# Designing a minibinder for PtsN

The target is the PTS IIA-like nitrogen regulatory protein PtsN from Psychromonas.

Target sequence: MKISTLLNKDSVFCKTPCTSKKGILEKISHIAAKKLNLEAQDLFESLIAREKIGSTGVGSGIAIPHVKISSELPATAIFLQCECAIDYDAYDGNKVDILFAIFVPEDLCKEYLSALSEISQKLLDKQFLRQLRSAQTNDELFELLTI

Starting binder sequence: SESIEEFIEIIKEIFRSPNVDDDEREKAMYLFFRYIILDFLKDNKGLEDEEKEIIKEELEEIREEIKEIIESLQ

Co-folded model of the target and the binder:
Amino acid sequence: MKISTLLNKDSVFCKTPCTSKKGILEKISHIAAKKLNLEAQDLFESLIAREKIGSTGVGSGIAIPHVKISSELPATAIFLQCECAIDYDAYDGNKVDILFAIFVPEDLCKEYLSALSEISQKLLDKQFLRQLRSAQTNDELFELLTI
Amino acid sequence: SESIEEFIEIIKEIFRSPNVDDDEREKAMYLFFRYIILDFLKDNKGLEDEEKEIIKEELEEIREEIKEIIESLQ
């Protein structure tokens, strides 16, 4: 299962303007709501509730906000590379400039597990992170994530 | 119990430790990333019982590996 099953070209954004943790989660919620035909406020509240359990800032400037969505909807990811790093309460004390947001239906097929494992390994590769952070267009960022 | 909150507290302790080296930090990041995803998916209705059991076993293994890291930093 490839990462491209989770991402479309219209779900990948480089040089996202700087904002707060709440601001970036709100932006993610609006993008996802439009793609999935859901209410942005409902997604935002779910993302905020997830963060209250413990930050999804996994380290090295990466956050992986995630929520469950209705079973009839496709698994969807949104990838943001921010213009500058933001305070995200990450446990390594670093600010976050890469967000990989994941919207997963309640009945997700097991094939998506391999795609999620693959991206987790890629995002730990320092050279790959440098490439992602150097992308100048959304298309470049998308091509890096899907190859 | 085996809560995500307990796992997060161990992760915080590892990342705050002055004794963690780069390899241990990268391993802890990998384990944390993987734990979050597996914990999120463990009760997914699209998984068969066998797959749920495999995820449960992997979560247990990750907990053991992270505890080994924290113990080595003492």

Every structure and every effect on binding described here is a computational prediction, not a measurement.

## Round 1: F15R

Consider F15R, in the binder's first helix, where Phe15 rests against the target's Tyr91 and Asp92. Does it raise, lower, or preserve predicted binding?

It lowers it, so the starting design remains the incumbent, the best so far. Arginine reaches the same residues but forms no salt bridge with Asp92, and the binder's Lys45 loses its bridge to target Glu106. A flat, nonpolar ring probably suits Tyr91 better than a flexible, charged chain.

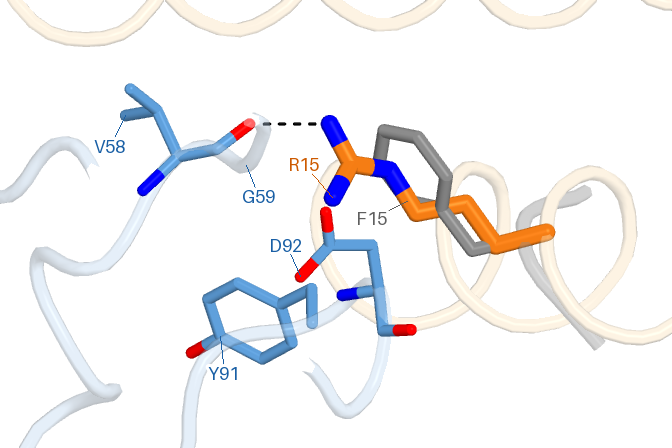
F15R beside target Tyr91 and Asp92, with the old side chain in gray, the new one in orange and target residues in blue. Only one of the repeated predictions is pictured each time, with dashes for its possible hydrogen bonds; the description keeps to bonds found in a majority of the models.

## Round 2: F32L

In the binder's second helix, Phe32 lies against target Val58 and Tyr91. True or false: F32L would cost the binder some predicted binding.

False; modelled binding is retained, and the incumbent stays. Leucine keeps both partners, which suggests that this spot does not require an aromatic ring.

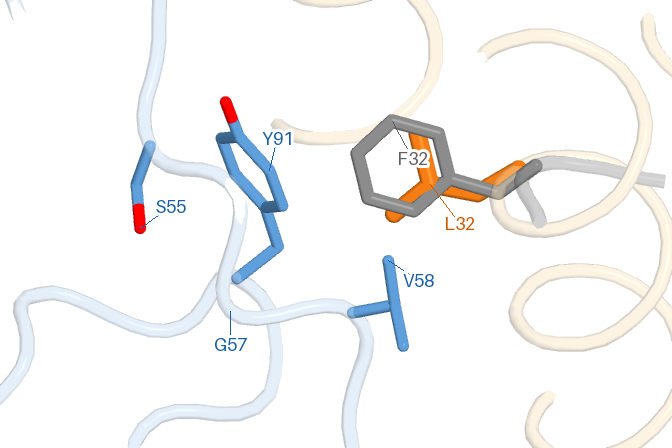
F32L near target Val58 and Tyr91.

## Round 3: F32H

F32H puts a smaller, more polar ring in place of the same phenylalanine beside target Val58 and Tyr91. How should this variant rank against the incumbent in predicted binding?

Above it, and F32H is carried forward. His32 keeps both contacts, while the binder's Ile36 now meets target His66. Since leucine brought no gain, trimming bulk is unlikely to be the whole explanation. Histidine's polarity may suit the neighboring target loop, though no new hydrogen bond appears.

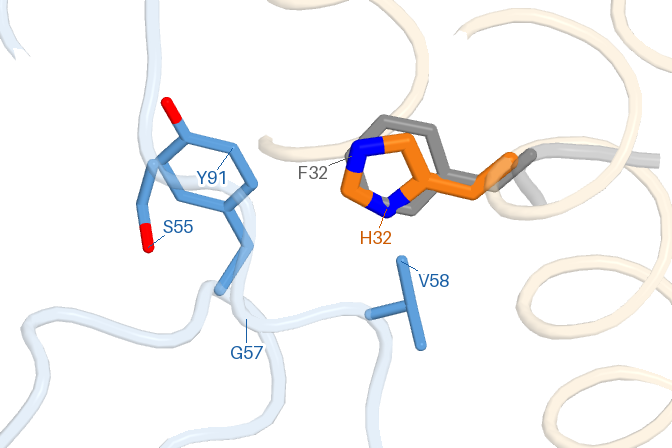
F32H with target Ser55, Gly57, Val58 and Tyr91.

## Round 4: E51D

Glu51, in the binder's third helix, forms a salt bridge with target Lys110. Does shortening it through E51D raise, lower, or preserve computed binding?

It preserves it, and the incumbent is unchanged. Aspartate makes the same bridge, presumably because the flexible lysine can reach an acid of either length.

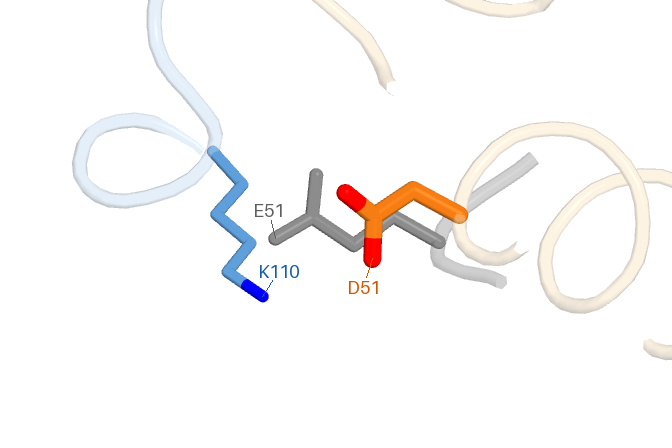
E51D opposite target Lys110.

## Round 5: R25W+N44D

The binder's Arg25, in the second helix, hydrogen-bonds to the backbone of target Asp92. Its Asn44, in the following loop, bonds to the target backbone at Pro105, Glu106 and Leu108. True or false: R25W+N44D would weaken predicted binding.

True, and the pair is dropped. Trp25 merely leans on Asp92. Asp44 gains a salt bridge with target Lys68 and touches Asp107, but gives up the backbone bonds, and binder Ile36 leaves His66. Aspartate cannot donate hydrogen bonds as asparagine does, which is a plausible cause, although either mutation could be responsible.

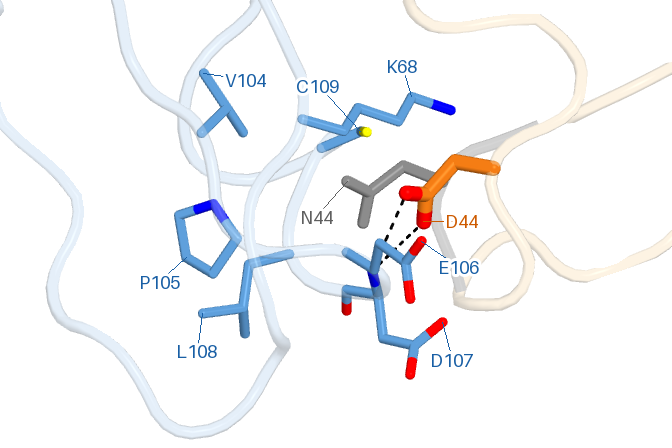
N44D with target Lys68 and the stretch from Val104 to Cys109.

## Round 6: E51S+I55S

In the binder's third helix, Glu51 pairs with target Lys110, and Ile55 grazes target Leu113. Where should E51S+I55S stand relative to the incumbent in modelled binding?

Far below it, so neither mutation is kept. The serines only brush those partners, the salt bridge is gone, and binder Ile36 again leaves target His66. The lost charge may matter, but Ile55 could also be helping the binder's helices hold together. This round cannot separate the two.

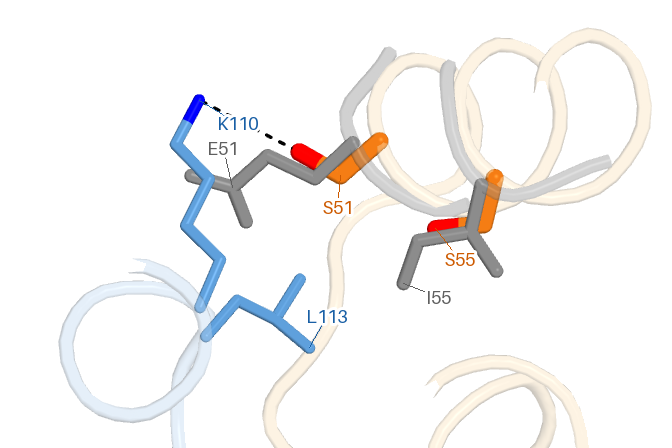
E51S+I55S facing target Lys110 and Leu113.

## Round 7: M29I+D43E

Consider M29I+D43E. Met29, in the binder's second helix, spreads across target Val58, Gly59, Ser60, Ile62 and Leu124, while its loop residue Asp43 has no lasting partner on the target. Does predicted binding rise, fall, or hold?

It rises, and both mutations enter the incumbent. Ile29 touches just Gly59, Glu43 stays clear of the target, and binder Phe40 loses its backbone hydrogen bond to target Lys68. These contacts do not explain the gain. A shorter, stiffer side chain at 29 might fit more easily, or glutamate might favor the binder's local shape, but neither mutation is tried alone.

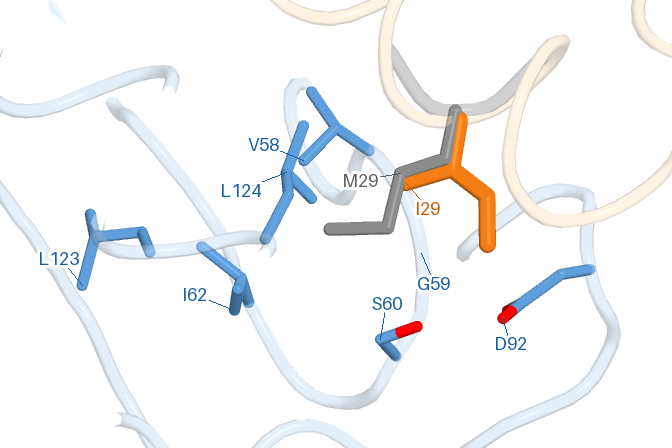
M29I near target Val58, Gly59, Ser60, Ile62 and Leu124.

## Round 8: K12R

Lys12, in the binder's first helix, lies along target Tyr91. True or false: K12R would sacrifice some computed binding.

True; binding is predicted to fall, and lysine stays. Arg12 still meets Tyr91. Elsewhere, binder Lys45 gains contact with target Asp107, while Phe33 and Leu47 part from target Leu124 and Leu113. With the charge unchanged, shape is the likelier issue: arginine's broad tip may nudge the binder out of position.

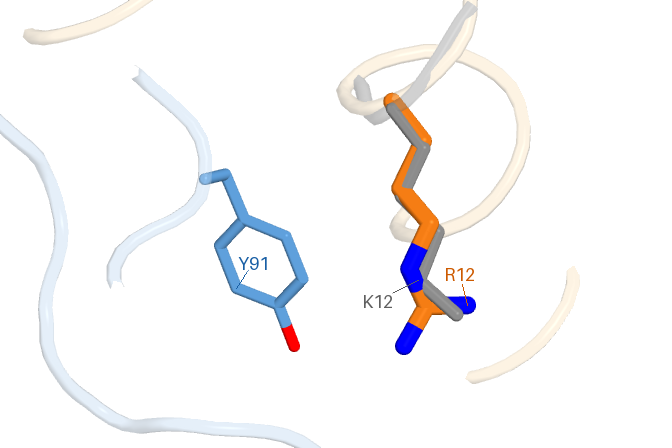
K12R alongside target Tyr91.

## Round 9: I8T+E26L

The binder's Ile8, in the first helix, also touches target Tyr91, and its Glu26, in the second, makes a salt bridge with target Lys126. How should I8T+E26L compare with the incumbent in predicted binding?

It falls below, and is set aside. Both new residues keep their neighbors, but threonine offers Tyr91 less nonpolar surface, and leucine cannot pair with the lysine's charge. Either could account for the decline, which comes even though binder Phe40 recovers its bond to target Lys68.

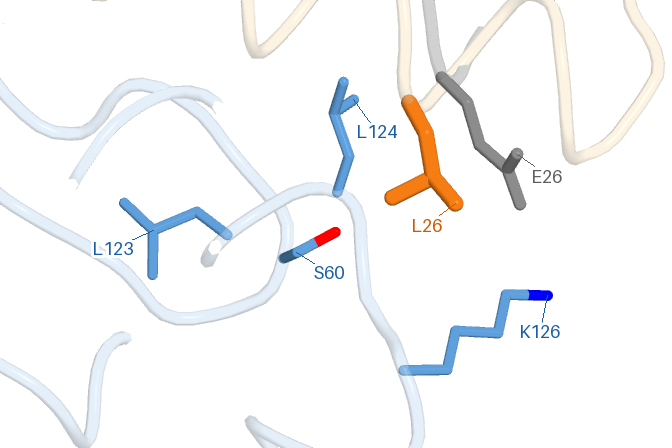
E26L with target Leu124 and Lys126.

## Round 10: I11L

Consider I11L, at another first-helix residue of the binder that presses on target Tyr91. Is modelled binding raised, lowered, or preserved?

Preserved, so the incumbent stands. Leu11 hardly reaches Tyr91, but binder Phe40 regains its bond to target Lys68 and Ile55 settles against target Leu113. These shifts may offset each other, or the contact from position 11 may simply be minor.

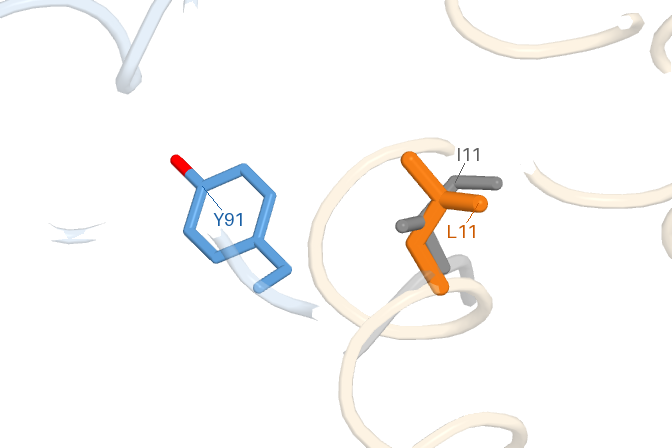
I11L near target Tyr91.

## Round 11: Y30F

Tyr30, in the binder's second helix, sits against target Leu124. True or false: removing its hydroxyl through Y30F would cost predicted binding.

False; computed binding holds, and the incumbent is retained. Phenylalanine meets Leu124 too, so the hydroxyl appears dispensable.

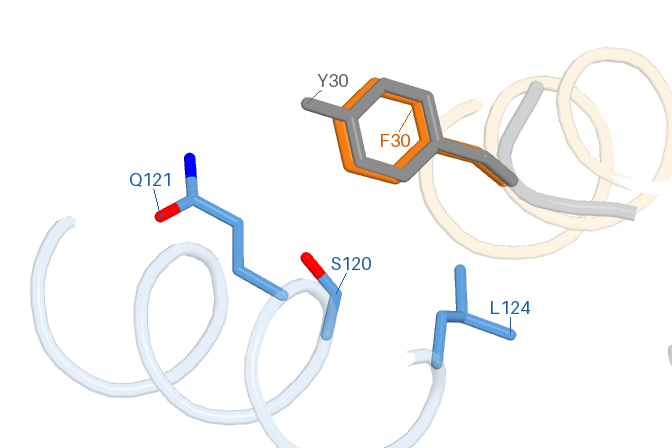
Y30F with target Ser120, Gln121 and Leu124.

## Round 12: F15K

F15K returns to the binder's phenylalanine beside target Tyr91 and Asp92. Where should this variant rank against the incumbent in expected binding?

Far below it, and Phe15 stays. Lys15 touches both residues without forming a salt bridge. Binder His32 gains a hydrogen bond to the backbone of target Val58, while Phe33 leaves Leu124. Arginine and lysine have now both fared worse here, suggesting that the nearby aspartate does not repay swapping a hydrophobic ring for a positive charge.

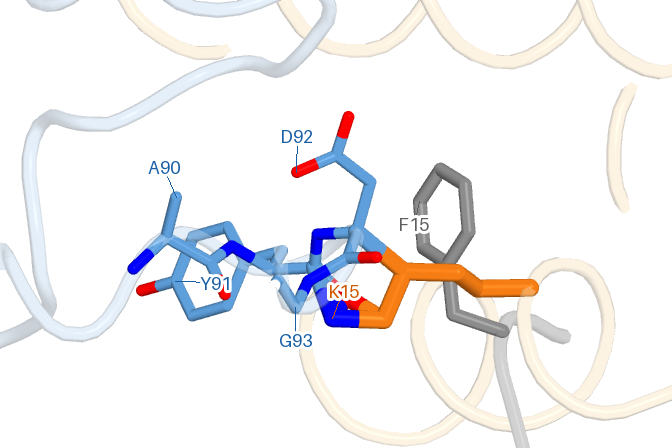
F15K beside target Tyr91 and Asp92.

## Round 13: K12H

Consider K12H, which replaces the binder's lysine along target Tyr91 with a short ring. Does it raise, lower, or preserve predicted binding?

It lowers it, and is not adopted. His12 keeps the Tyr91 contact, binder Leu41 and Asn44 reach target Cys109, and Phe33 leaves Leu124. The contacts give no clear cause. Since arginine also did worse, lysine's slender chain may fit the tyrosine better than either flat group.

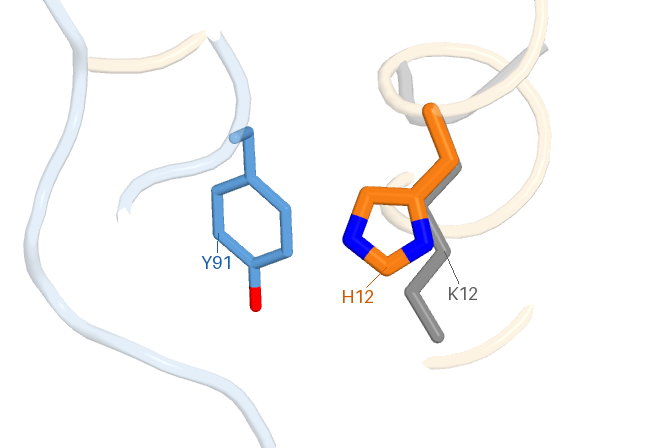
K12H alongside target Tyr91.

## Round 14: Y30S

Y30S removes the whole ring that the binder's Tyr30 sets against target Leu124. True or false: this would cost some modelled binding.

False; predicted binding is about the same, and the incumbent keeps its tyrosine. Even serine remains in contact with Leu124. Together with Y30F, this suggests that position 30 asks little of its side chain.

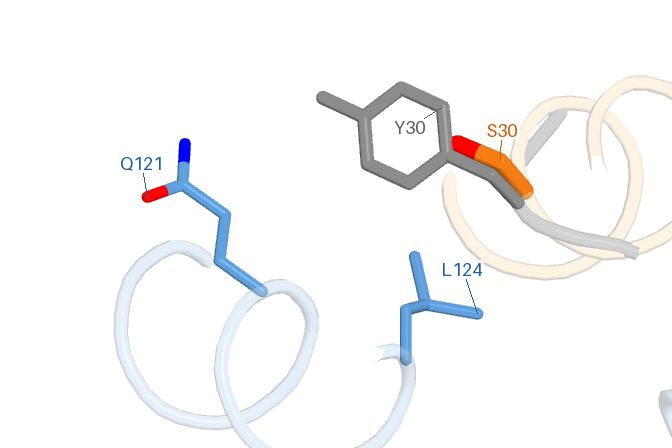
Y30S near target Gln121 and Leu124.

## Round 15: F33A

Phe33, in the middle of the binder's second helix, contacts target Val58, Ile64, Ser120, Leu123 and Leu124. How should F33A rank against the incumbent in computed binding?

Above it, and F33A is carried forward. Alanine touches only Val58, and the interface rearranges. Binder Ile8 reaches target Ile53, Tyr30 reaches Ser120, and Arg25 bonds to the Asp92 backbone. Meanwhile, binder Ile36 and Leu41 part from target Ile64 and Leu113, and Asn44 loses its bond to Glu106. The large ring may have been propping the helix away from a better seat, so a well-connected residue is not necessarily a helpful one.

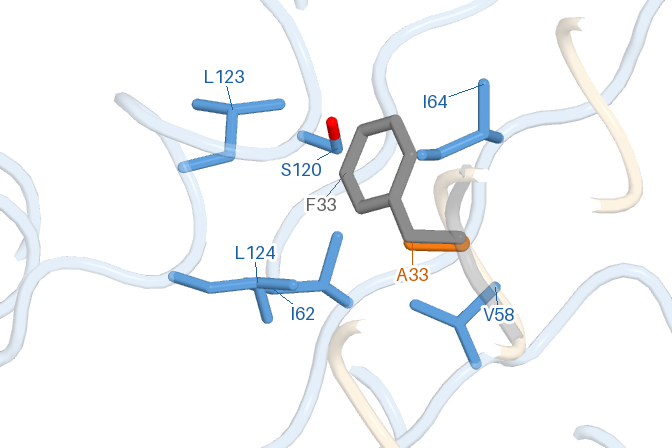
F33A with target Val58, Ile64, Ser120, Leu123 and Leu124.

## Round 16: G46I+I55S

The binder's loop residue Gly46 skims target Glu106, Asp107 and Leu108, and its Ile55 lightly touches target Leu113. Does G46I+I55S raise, lower, or preserve predicted binding?

It lowers it sharply, and the incumbent stays. Ile46 meets target Lys68, Val104, Glu106 and Leu108, while Ser55 loses touch with the target. Binder Ile8 and Arg25 lose the contacts they gained with F33A. Isoleucine may distort a turn that needs glycine's flexibility. However, I55S also featured in the steep fall of round 6, making it a suspect even though it is never isolated.

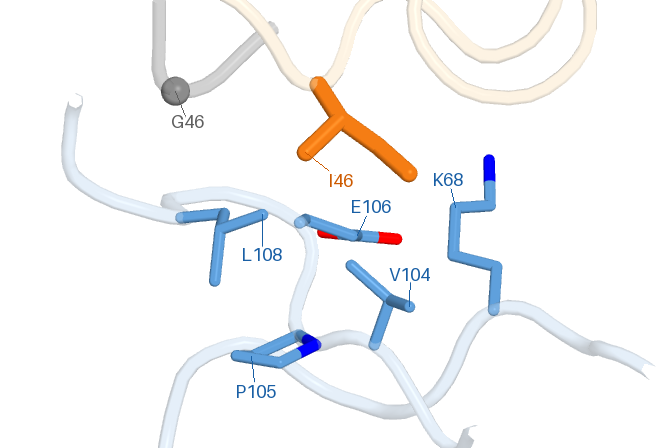
G46I near target Lys68, Val104, Glu106 and Leu108, with the old binder laid onto the new pose.

## Round 17: E5Q+E26D

Glu5, early in the binder's first helix, grazes target Ile53, and its Glu26 pairs with target Lys126. True or false: E5Q+E26D would reduce expected binding.

False; modelled binding is retained, with no change of incumbent. Gln5 hydrogen-bonds to the Ile53 backbone and Asp26 keeps the salt bridge, while binder Ile8 leaves Ile53 and Arg25 loses its bond to target Asp92. Gains and losses may cancel. As at position 51, a shorter acid seems adequate.

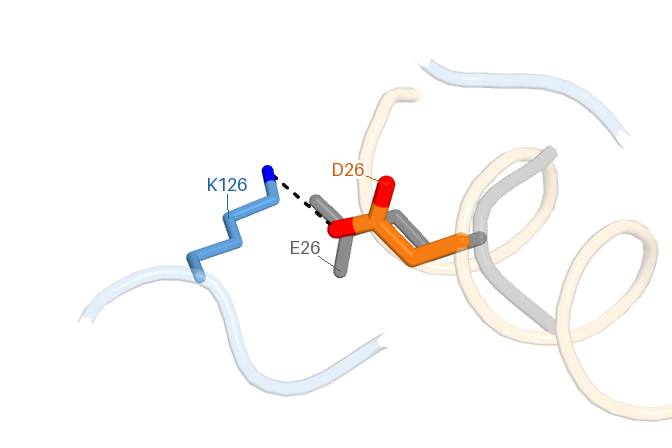
E26D opposite target Lys126.

## Round 18: I11M+N44Q

The binder's Ile11 touches target Tyr91, and its Asn44 hydrogen-bonds to the target backbone at Pro105 and Leu108. How should I11M+N44Q rank against the incumbent in predicted binding?

Below it, so both mutations are discarded. Met11 makes no stable contact with the target, and Gln44 keeps the bond to Pro105 but not to Leu108. Binder Arg25, Ile36 and Ile37 also lose contacts. Because I11L loosened the Tyr91 contact without harm, glutamine's extra length is the likelier cause, though that remains an inference.

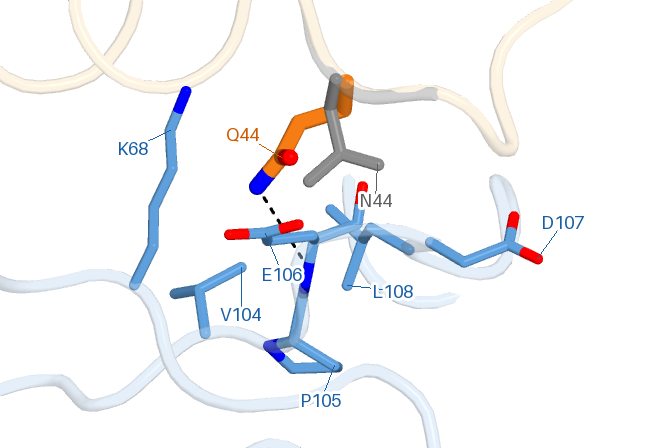
N44Q with the target stretch from Val104 to Leu108.

## What PtsN wants from a binder

The best design is the incumbent from round 15, carrying M29I+F32H+F33A+D43E. It is predicted to bind far better than the starting design, and its interface is modelled with confidence.

Final binder sequence: SESIEEFIEIIKEIFRSPNVDDDEREKAIYLHARYIILDFLKENKGLEDEEKEIIKEELEEIREEIKEIIESLQ

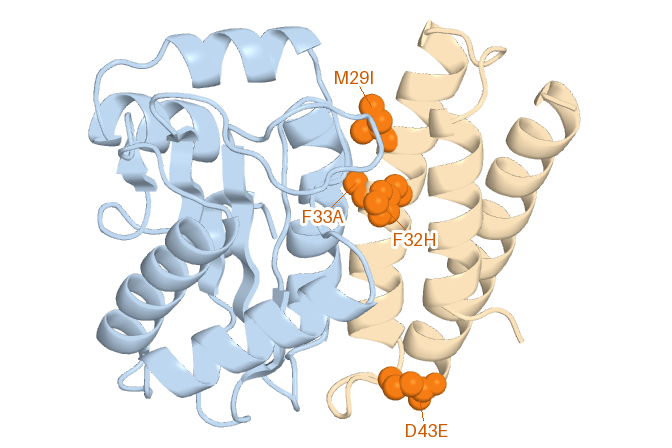
The final complex, with the target in pale blue, the binder in pale orange and side chains that differ from the start as orange spheres.

The predictions favor a largely nonpolar face on the binder's second helix. Its Ile36, Ile37, Phe40 and Leu41, which were never mutated, cover a target surface that includes Val58, Ile64, His66, Val104 and Leu116. Nearby, less bulk is favored: alanine at 33, histidine at 32 and, less certainly, isoleucine at 29. Position 30 tolerated both large and small residues before F33A.

Around target Tyr91, the predictions favor keeping the binder's Ile8, Lys12 and Phe15, with isoleucine or leucine at 11. They disfavor a positive charge at 15 and arginine or histidine at 12.

At the edges, they favor asparagine at binder position 44 to bond with the target backbone, and acids of either length at 26 and 51, facing target Lys126 and Lys110. Removing those acids, or replacing binder Asn44, Gly46 or Ile55, appears best avoided, although that evidence comes entirely from paired mutations.